Engineer: The target is BamB, a bacterial outer membrane protein assembly factor. Its site is a patch of strands and loops with aromatic, aliphatic and charged side chains.

Target sequence: MKLFRMMFLGLFFSTALITQVSAAPIEDYDFQQERMKLTPDSVMVISTFDSEDHVTAYTYAGVRLWNAPFHAKILSWQIAGDFVFIFSKDRKGTKTYITCLNRHTGAPIWQKP

Starting minibinder: SEDSEMSLEEAQEVFNTIAENIEELLEAAAEDPEKREEYLRIAGLLQRFLERTRERIVELLEEEA

Co-folded model of the target and the binder:
Amino acid sequence: MKLFRMMFLGLFFSTALITQVSAAPIEDYDFQQERMKLTPDSVMVISTFDSEDHVTAYTYAGVRLWNAPFHAKILSWQIAGDFVFIFSKDRKGTKTYITCLNRHTGAPIWQKP
Amino acid sequence: SEDSEMSLEEAQEVFNTIAENIEELLEAAAEDPEKREEYLRIAGLLQRFLERTRERIVELLEEEA
């Protein structure tokens, strides 16, 4: 276990990277992610646990900011400004939904079939 | 702070996802010299995130022992 290296690296890089990260929004990168997307202040991840798909936002230090569980299968998603758009399909696979979340809180704003 | 909010299952899923994306970023950096600095910078950010998640997994495993 490399405990001391992790402590020092995390401290140094966190300070310097906070300054640089604010200048590099995810939409400006040519790097595409299926289950992870980046914003200047957060890492957003689609993951499956507790038998549900989740969209979860974390700080770059790994602290959970919010969590949005979905009773459906997430097919795709996109971050646009202050919004997260989630494209999902119900369990039977017969209906498709688009859900708009507040990017900062994870609260649903609207959902449309 | 509420260090127990993330379950072991969630932490393991997040760890694997971040680790996979770090690998993809490093591969992309090797293939694109124009974007290499950006990709390595992002990988560095994610490495700290990954180390924090590993620490959480260790904490959760120690609580079960």

How do they meet?

Analyst: The binder's first helix lies against target Met36, Val45, Phe49 and Tyr58, and its second covers target Val43 and Tyr60. Every structure, gain, loss and neutral effect here is a computational estimate, not a measurement.

Engineer: Is the binder variant with E5R, E9K and E55D an improvement over the start?

Analyst: No, it's a predicted step backward. Binder Glu9 rests on target Phe49 and hydrogen-bonds to the backbone of target Asp50, despite their like charges. Lysine only grazes both, so removing the repulsion may not repay the lost contacts. Binder position 5 still just brushes target Arg64, and position 55 makes no lasting contact.

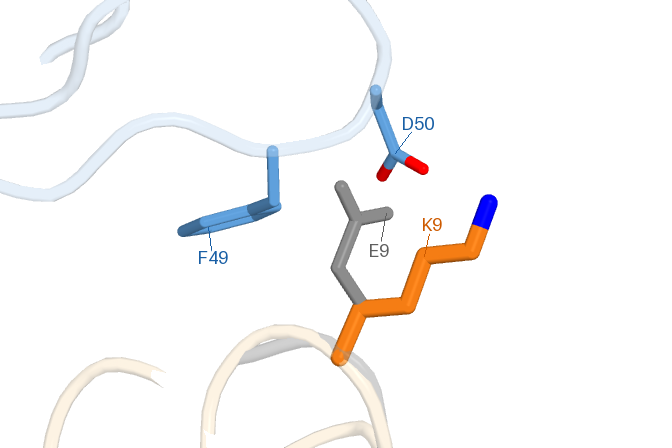
E9K beside target Phe49 and Asp50, with the old side chain gray, the new one orange and target residues blue. These views use one predicted model apiece and draw its polar contacts as dashes; the text counts only contacts that most of the models share.

Engineer: Do E10R and L45R cost us anything in binding?

Analyst: Yes, much of the predicted binding is lost, and no reliable pose emerges. In the parent sequence, our best so far, Glu10 touches target Phe49, hydrogen-bonds to target Tyr58 and forms a salt bridge with target Arg64. Arginine would plausibly repel that last partner, while L45R puts charge into a hydrophobic contact with target Tyr60.

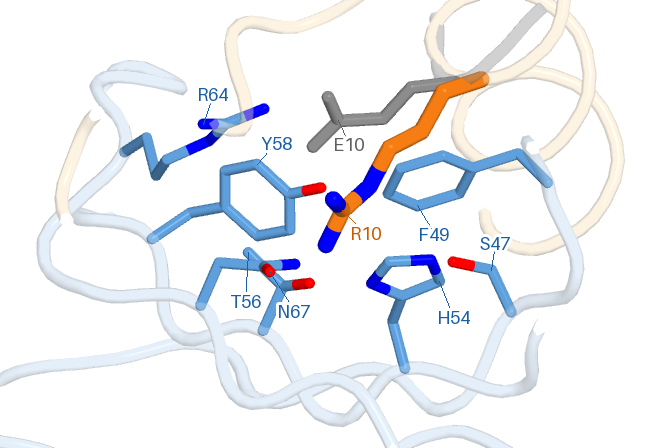
E10R overlaid on the parent's pose, near target Phe49, Tyr58 and Arg64.

Engineer: Are E10Q, I18R and L25V harmful or helpful to the complex?

Analyst: Very harmful in the prediction, with the binder's placement uncertain. Glutamine cannot keep the salt bridge to target Arg64. The other substitutions alter first-helix contacts with target Met36 and Phe31, so the blame may be shared.

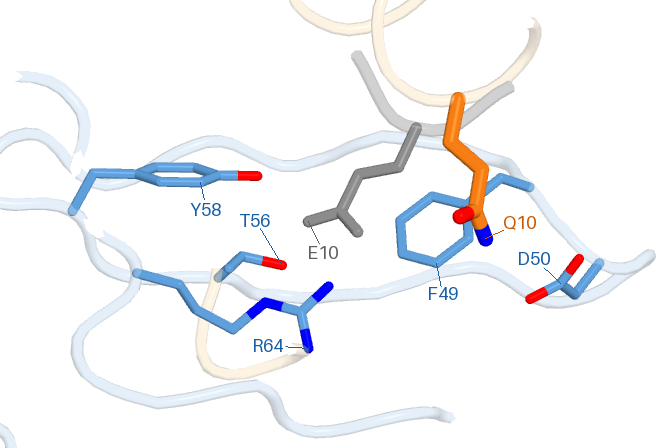
E10Q overlaid on the parent's pose, near target Phe49, Tyr58 and Arg64.

Engineer: How do V14Y and T17W alter the interaction?

Analyst: The predicted interaction is greatly diminished. Binder Val14 sits against target Tyr58, and binder Thr17 against target Arg35 and Val45. Large rings may overcrowd this face of the first helix, though there is no dependable pose to confirm it.

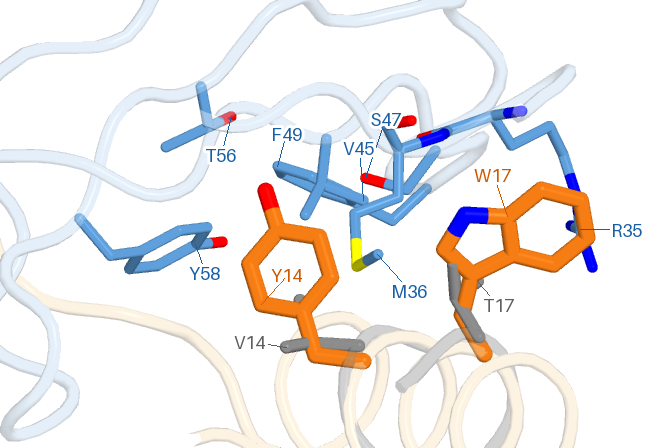
V14Y and T17W overlaid on the parent's pose, near target Arg35, Val45 and Tyr58.

Engineer: Do L25A, F49V and E51M weaken the interaction?

Analyst: Yes, they are predicted to weaken it. On the second helix, binder Phe49 spans target Tyr58, Tyr60 and Gly62. Valine loses Tyr60, probably for lack of reach. The binder shifts, and its Ile18 leaves target Met36. Binder Ala25 still meets target Phe31, and position 51 stays clear.

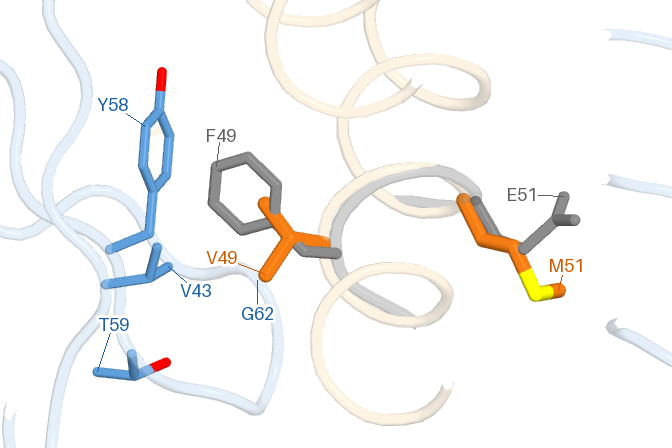
F49V and E51M with the binders superimposed, showing target Val43, Tyr58 and Gly62.

Engineer: Does the Y39L and L45V variant improve on the parent sequence?

Analyst: No, it's computed to be a step backward. Binder Tyr39 leans on target Phe31, and binder Leu45 on target Tyr60. Smaller side chains may cover those rings less well, but the variant's pose is uncertain.

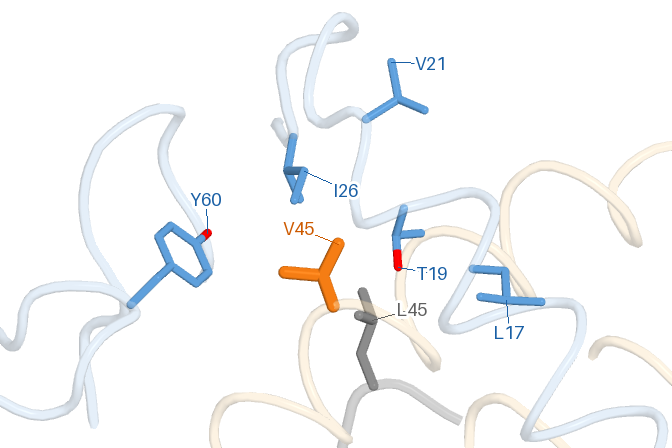
L45V with target Val21, Ile26 and Tyr60.

Engineer: Is there a binding cost to E5K, T17I and R52H?

Analyst: No, the design gains predicted binding and becomes the parent sequence. Binder Ile17 keeps target Arg35 and Val45 and adds Ser47, suggesting that a modestly larger, nonpolar side chain suits these strands. As the pose shifts, binder Glu13 forms a salt bridge with target Arg35, and binder Asp3 gains a backbone hydrogen bond to target Arg64. Binder His52 keeps target Ala61 but loses Gly62, while binder Lys5 remains marginal. No single substitution can take the credit.

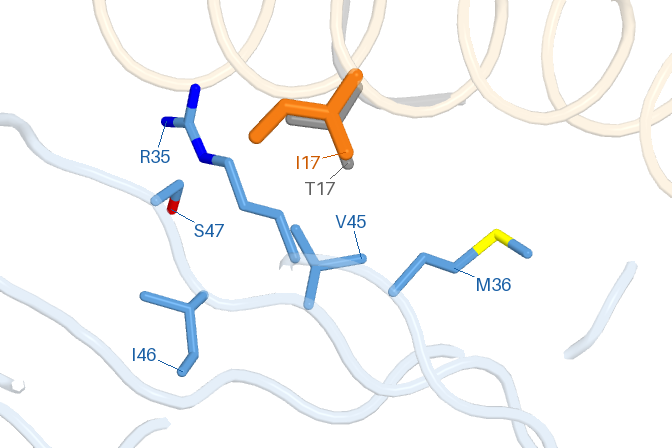
T17I with the binders superimposed, near target Arg35, Val45 and Ser47.

Engineer: Do I18A and R48S harm or help the complex?

Analyst: They help, by the prediction, and both are carried forward. Binder Ala18 only skims target Met36, where isoleucine sat firmly, but binder Ile17 now reaches that methionine. Binder Leu46 gains target Leu38, and binder Glu24 hydrogen-bonds to target Gln33. Binder Ser48 just brushes target Tyr60. Removing bulk may let the neighbors settle closer.

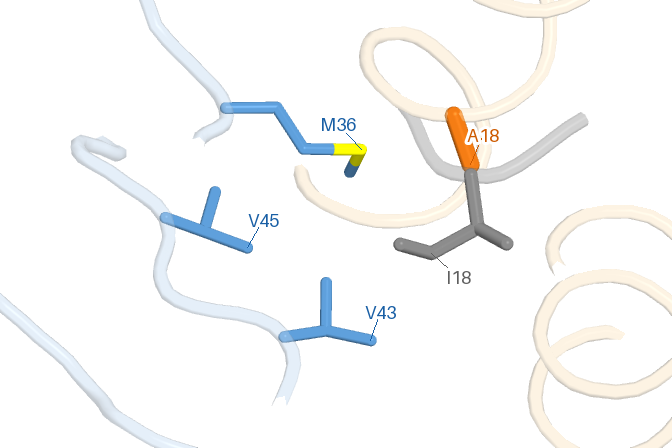
I18A beside target Met36, Val43 and Val45.

Engineer: What do E10R and A43L do to the interaction?

Analyst: It is sharply diminished in the model, with no trustworthy pose. Binder Ala43 has no regular target contact, though leucine could disturb the fold. The likelier cause is again reversing the charge that faces target Arg64.

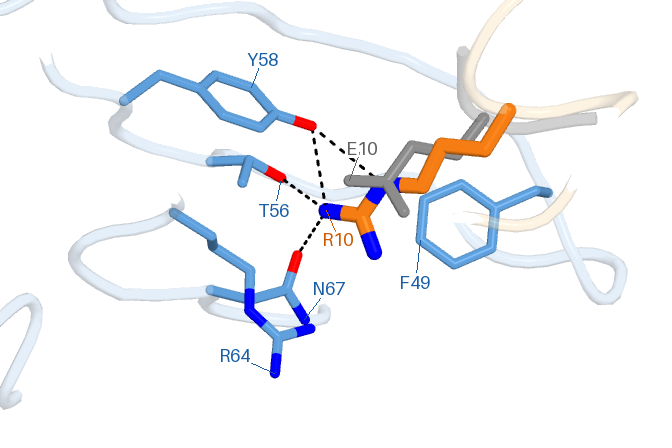
E10R among target Phe49, Tyr58 and Arg64.

Engineer: Is the interaction weaker with A43T and F49W?

Analyst: Yes, it is predicted to be far weaker. Binder Trp49 adds target Met36 and Val45 but loses Tyr60, while binder Thr43 stays off the target. The pose moves, breaking the backbone hydrogen bond from binder Ser4 to target Arg64 and the salt bridge from binder Glu20 to target Arg35. The bigger ring may win local contacts by displacing others.

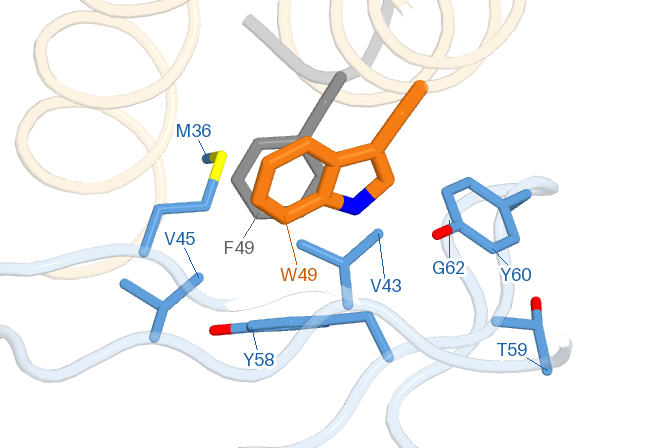
F49W among target Met36, Val43, Val45, Tyr58 and Tyr60.

Engineer: Are E13H, R41Y and S48G an improvement?

Analyst: No, a step backward in predicted binding. Binder His13 trades the salt bridge with target Arg35 for packing and a backbone hydrogen bond at target Thr48. Binder Tyr41 gives up arginine's contacts with target Val21 and Tyr29, merely grazing Ala24 and Ile26. Glycine may also loosen the second helix.

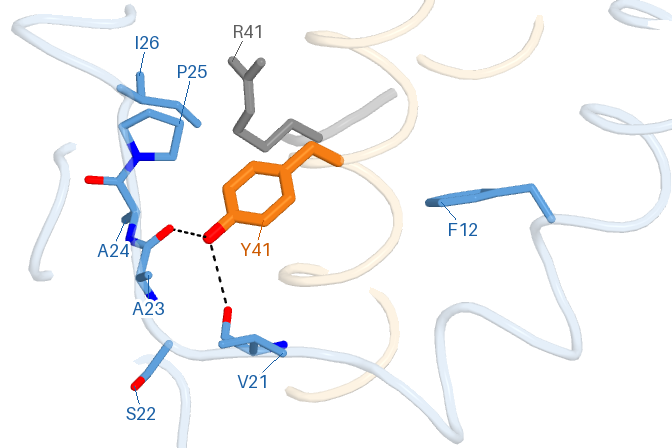
R41Y near target Val21, Ala24 and Ile26.

Engineer: Do I17T, S48P and H52R cost us anything?

Analyst: Yes, some modelled binding is lost. Binder Thr17 drops target Val45 and Ser47, and binder Glu13 loses its salt bridge, although binder Arg52 regains target Gly62. That fits a preference for isoleucine at 17, but proline could also distort the second helix.

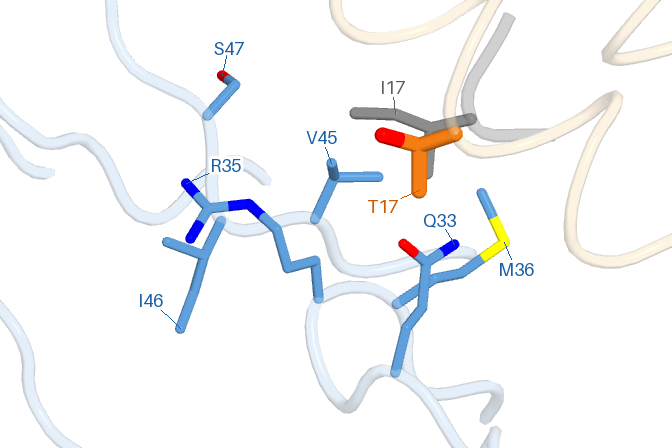
I17T beside target Arg35, Met36, Val45 and Ser47.

Engineer: Is pairing E10V with R41Y harmful or helpful?

Analyst: Severely harmful, as computed, and the placement is unresolved. Valine can make neither glutamate's hydrogen bond to target Tyr58 nor its salt bridge to target Arg64. R41Y appears in a milder setback too, which points toward E10V without isolating it.

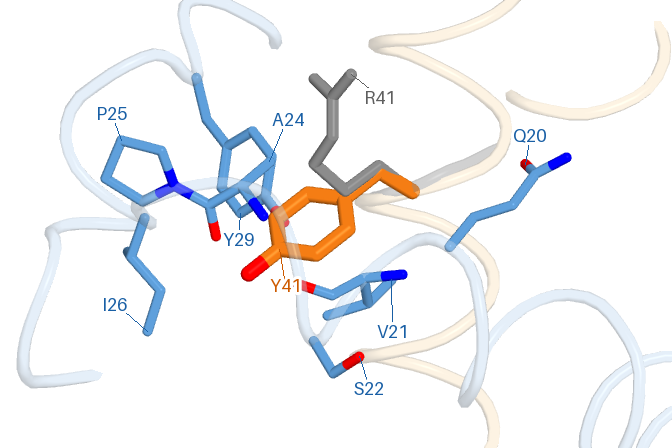
R41Y overlaid on the parent's pose, near target Val21, Ile26 and Tyr29.

Engineer: How does the interaction change with S4E, V14I and Q47H?

Analyst: It is predicted to be much diminished. In the binder's opening loop, Glu4 loses serine's backbone pairing with target Arg64. Binder Ile14 keeps target Tyr58 and adds Val45, and binder His47 keeps target Phe13. The lost pairing may matter, but these contacts hardly explain so large a drop.

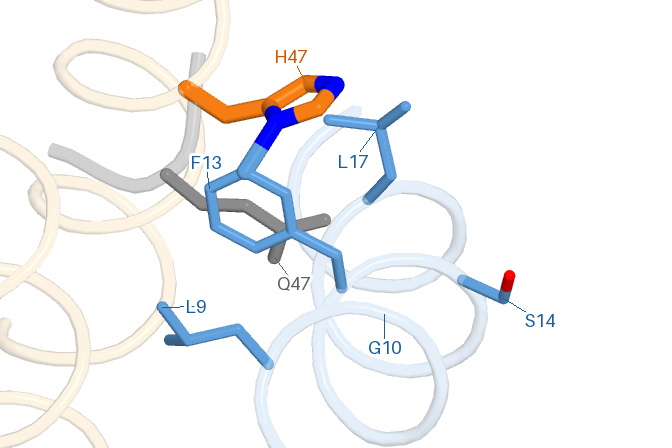
Q47H near target Phe13 and Leu17.

Engineer: Do N16R and R54E weaken the interaction?

Analyst: No, the predicted interaction is essentially unaffected, and the parent sequence stays. Binder Asn16 scarcely meets the target, and arginine seems tolerated there despite nearing the like charge of target Arg35. Binder position 54 has no stable contact either way.

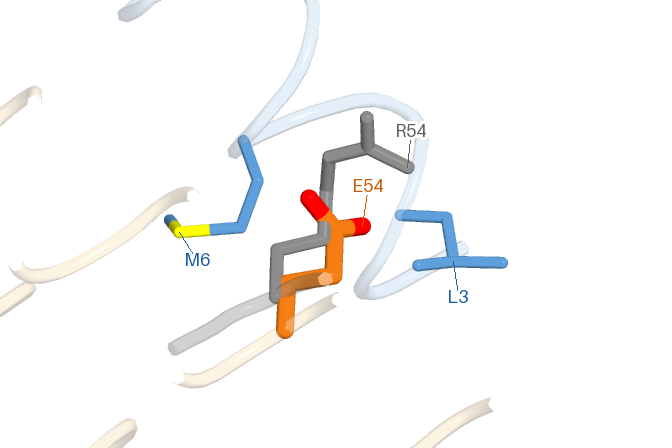
R54E with target Leu3 and Met6.

Engineer: Is the E31R and Q47G variant an improvement?

Analyst: No, it's predicted to be on par, and isn't kept. Binder position 31 stays off the interface. Binder Gly47 nearly lets go of target Phe13, suggesting that this contact contributes little.

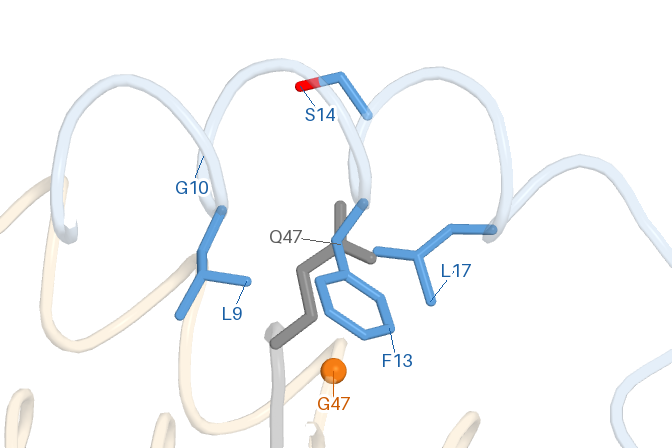
Q47G near target Phe13 and Leu17.

Engineer: Do we give up any binding with I42R and L45W?

Analyst: No, predicted binding rises, and both are kept. Binder Leu45 touches target Ile26, Tyr29 and Tyr60, whereas tryptophan lies against Thr39, Pro40 and Tyr60. A broad ring plausibly suits that proline and tyrosine surface. Binder Arg42 leaves target Tyr29 and just reaches Leu38. The pose shifts, and binder His52 hydrogen-bonds to the backbone of target Tyr60, while contacts with target Asp30 and Gln33 disappear.

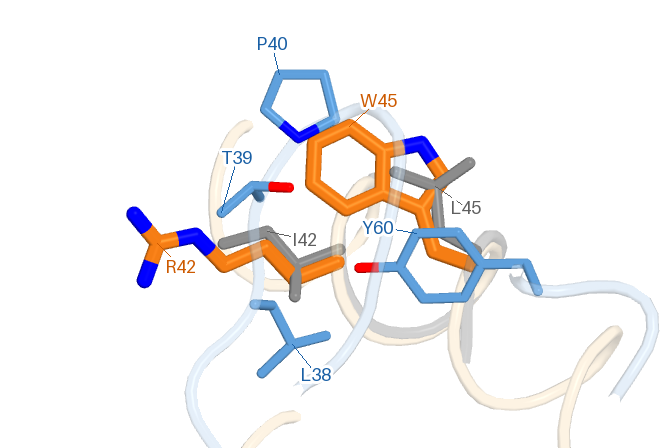
I42R and L45W with the binders superimposed, near target Leu38, Thr39, Pro40 and Tyr60.

Engineer: Which design is best overall?

Analyst: That one, carrying E5K, T17I, I18A, I42R, L45W, R48S and R52H. It is predicted to bind far better than the start, with a confidently modelled interface.

Final sequence: SEDSKMSLEEAQEVFNIAAENIEELLEAAAEDPEKREEYLRRAGWLQSFLEHTRERIVELLEEEA

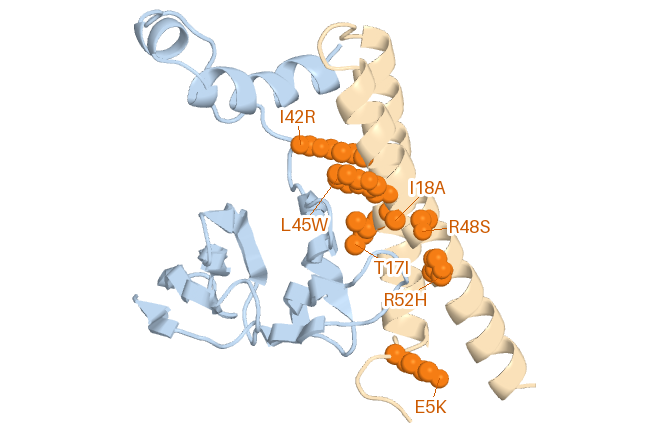
The final complex, with the target pale blue, the binder pale orange and side chains that differ from the start as orange spheres.

Engineer: What does this target want from a binder?

Analyst: Every trial combines substitutions, so individual preferences are inferences. The predictions favor a hydrophobic center bordered by acids: binder Glu10 facing target Tyr58 and Arg64, and binder Glu13 and Glu20 facing target Arg35. They also favor keeping binder Glu9 against target Phe49, and the binder's opening loop hydrogen-bonded to target Arg64.

In the center, they favor compact nonpolar binder residues, Val14, Ile17 and Ala18, over target Tyr58, Val45 and Met36. On the second helix, binder Trp45 and Phe49 both engage target Tyr60, binder His52 bonds to its backbone, and binder Leu46 covers target Met36 and Leu38.

They argue against replacing binder Glu10, putting large rings at binder positions 14 and 17, shrinking or enlarging binder Phe49, and placing glycine or proline at binder position 48.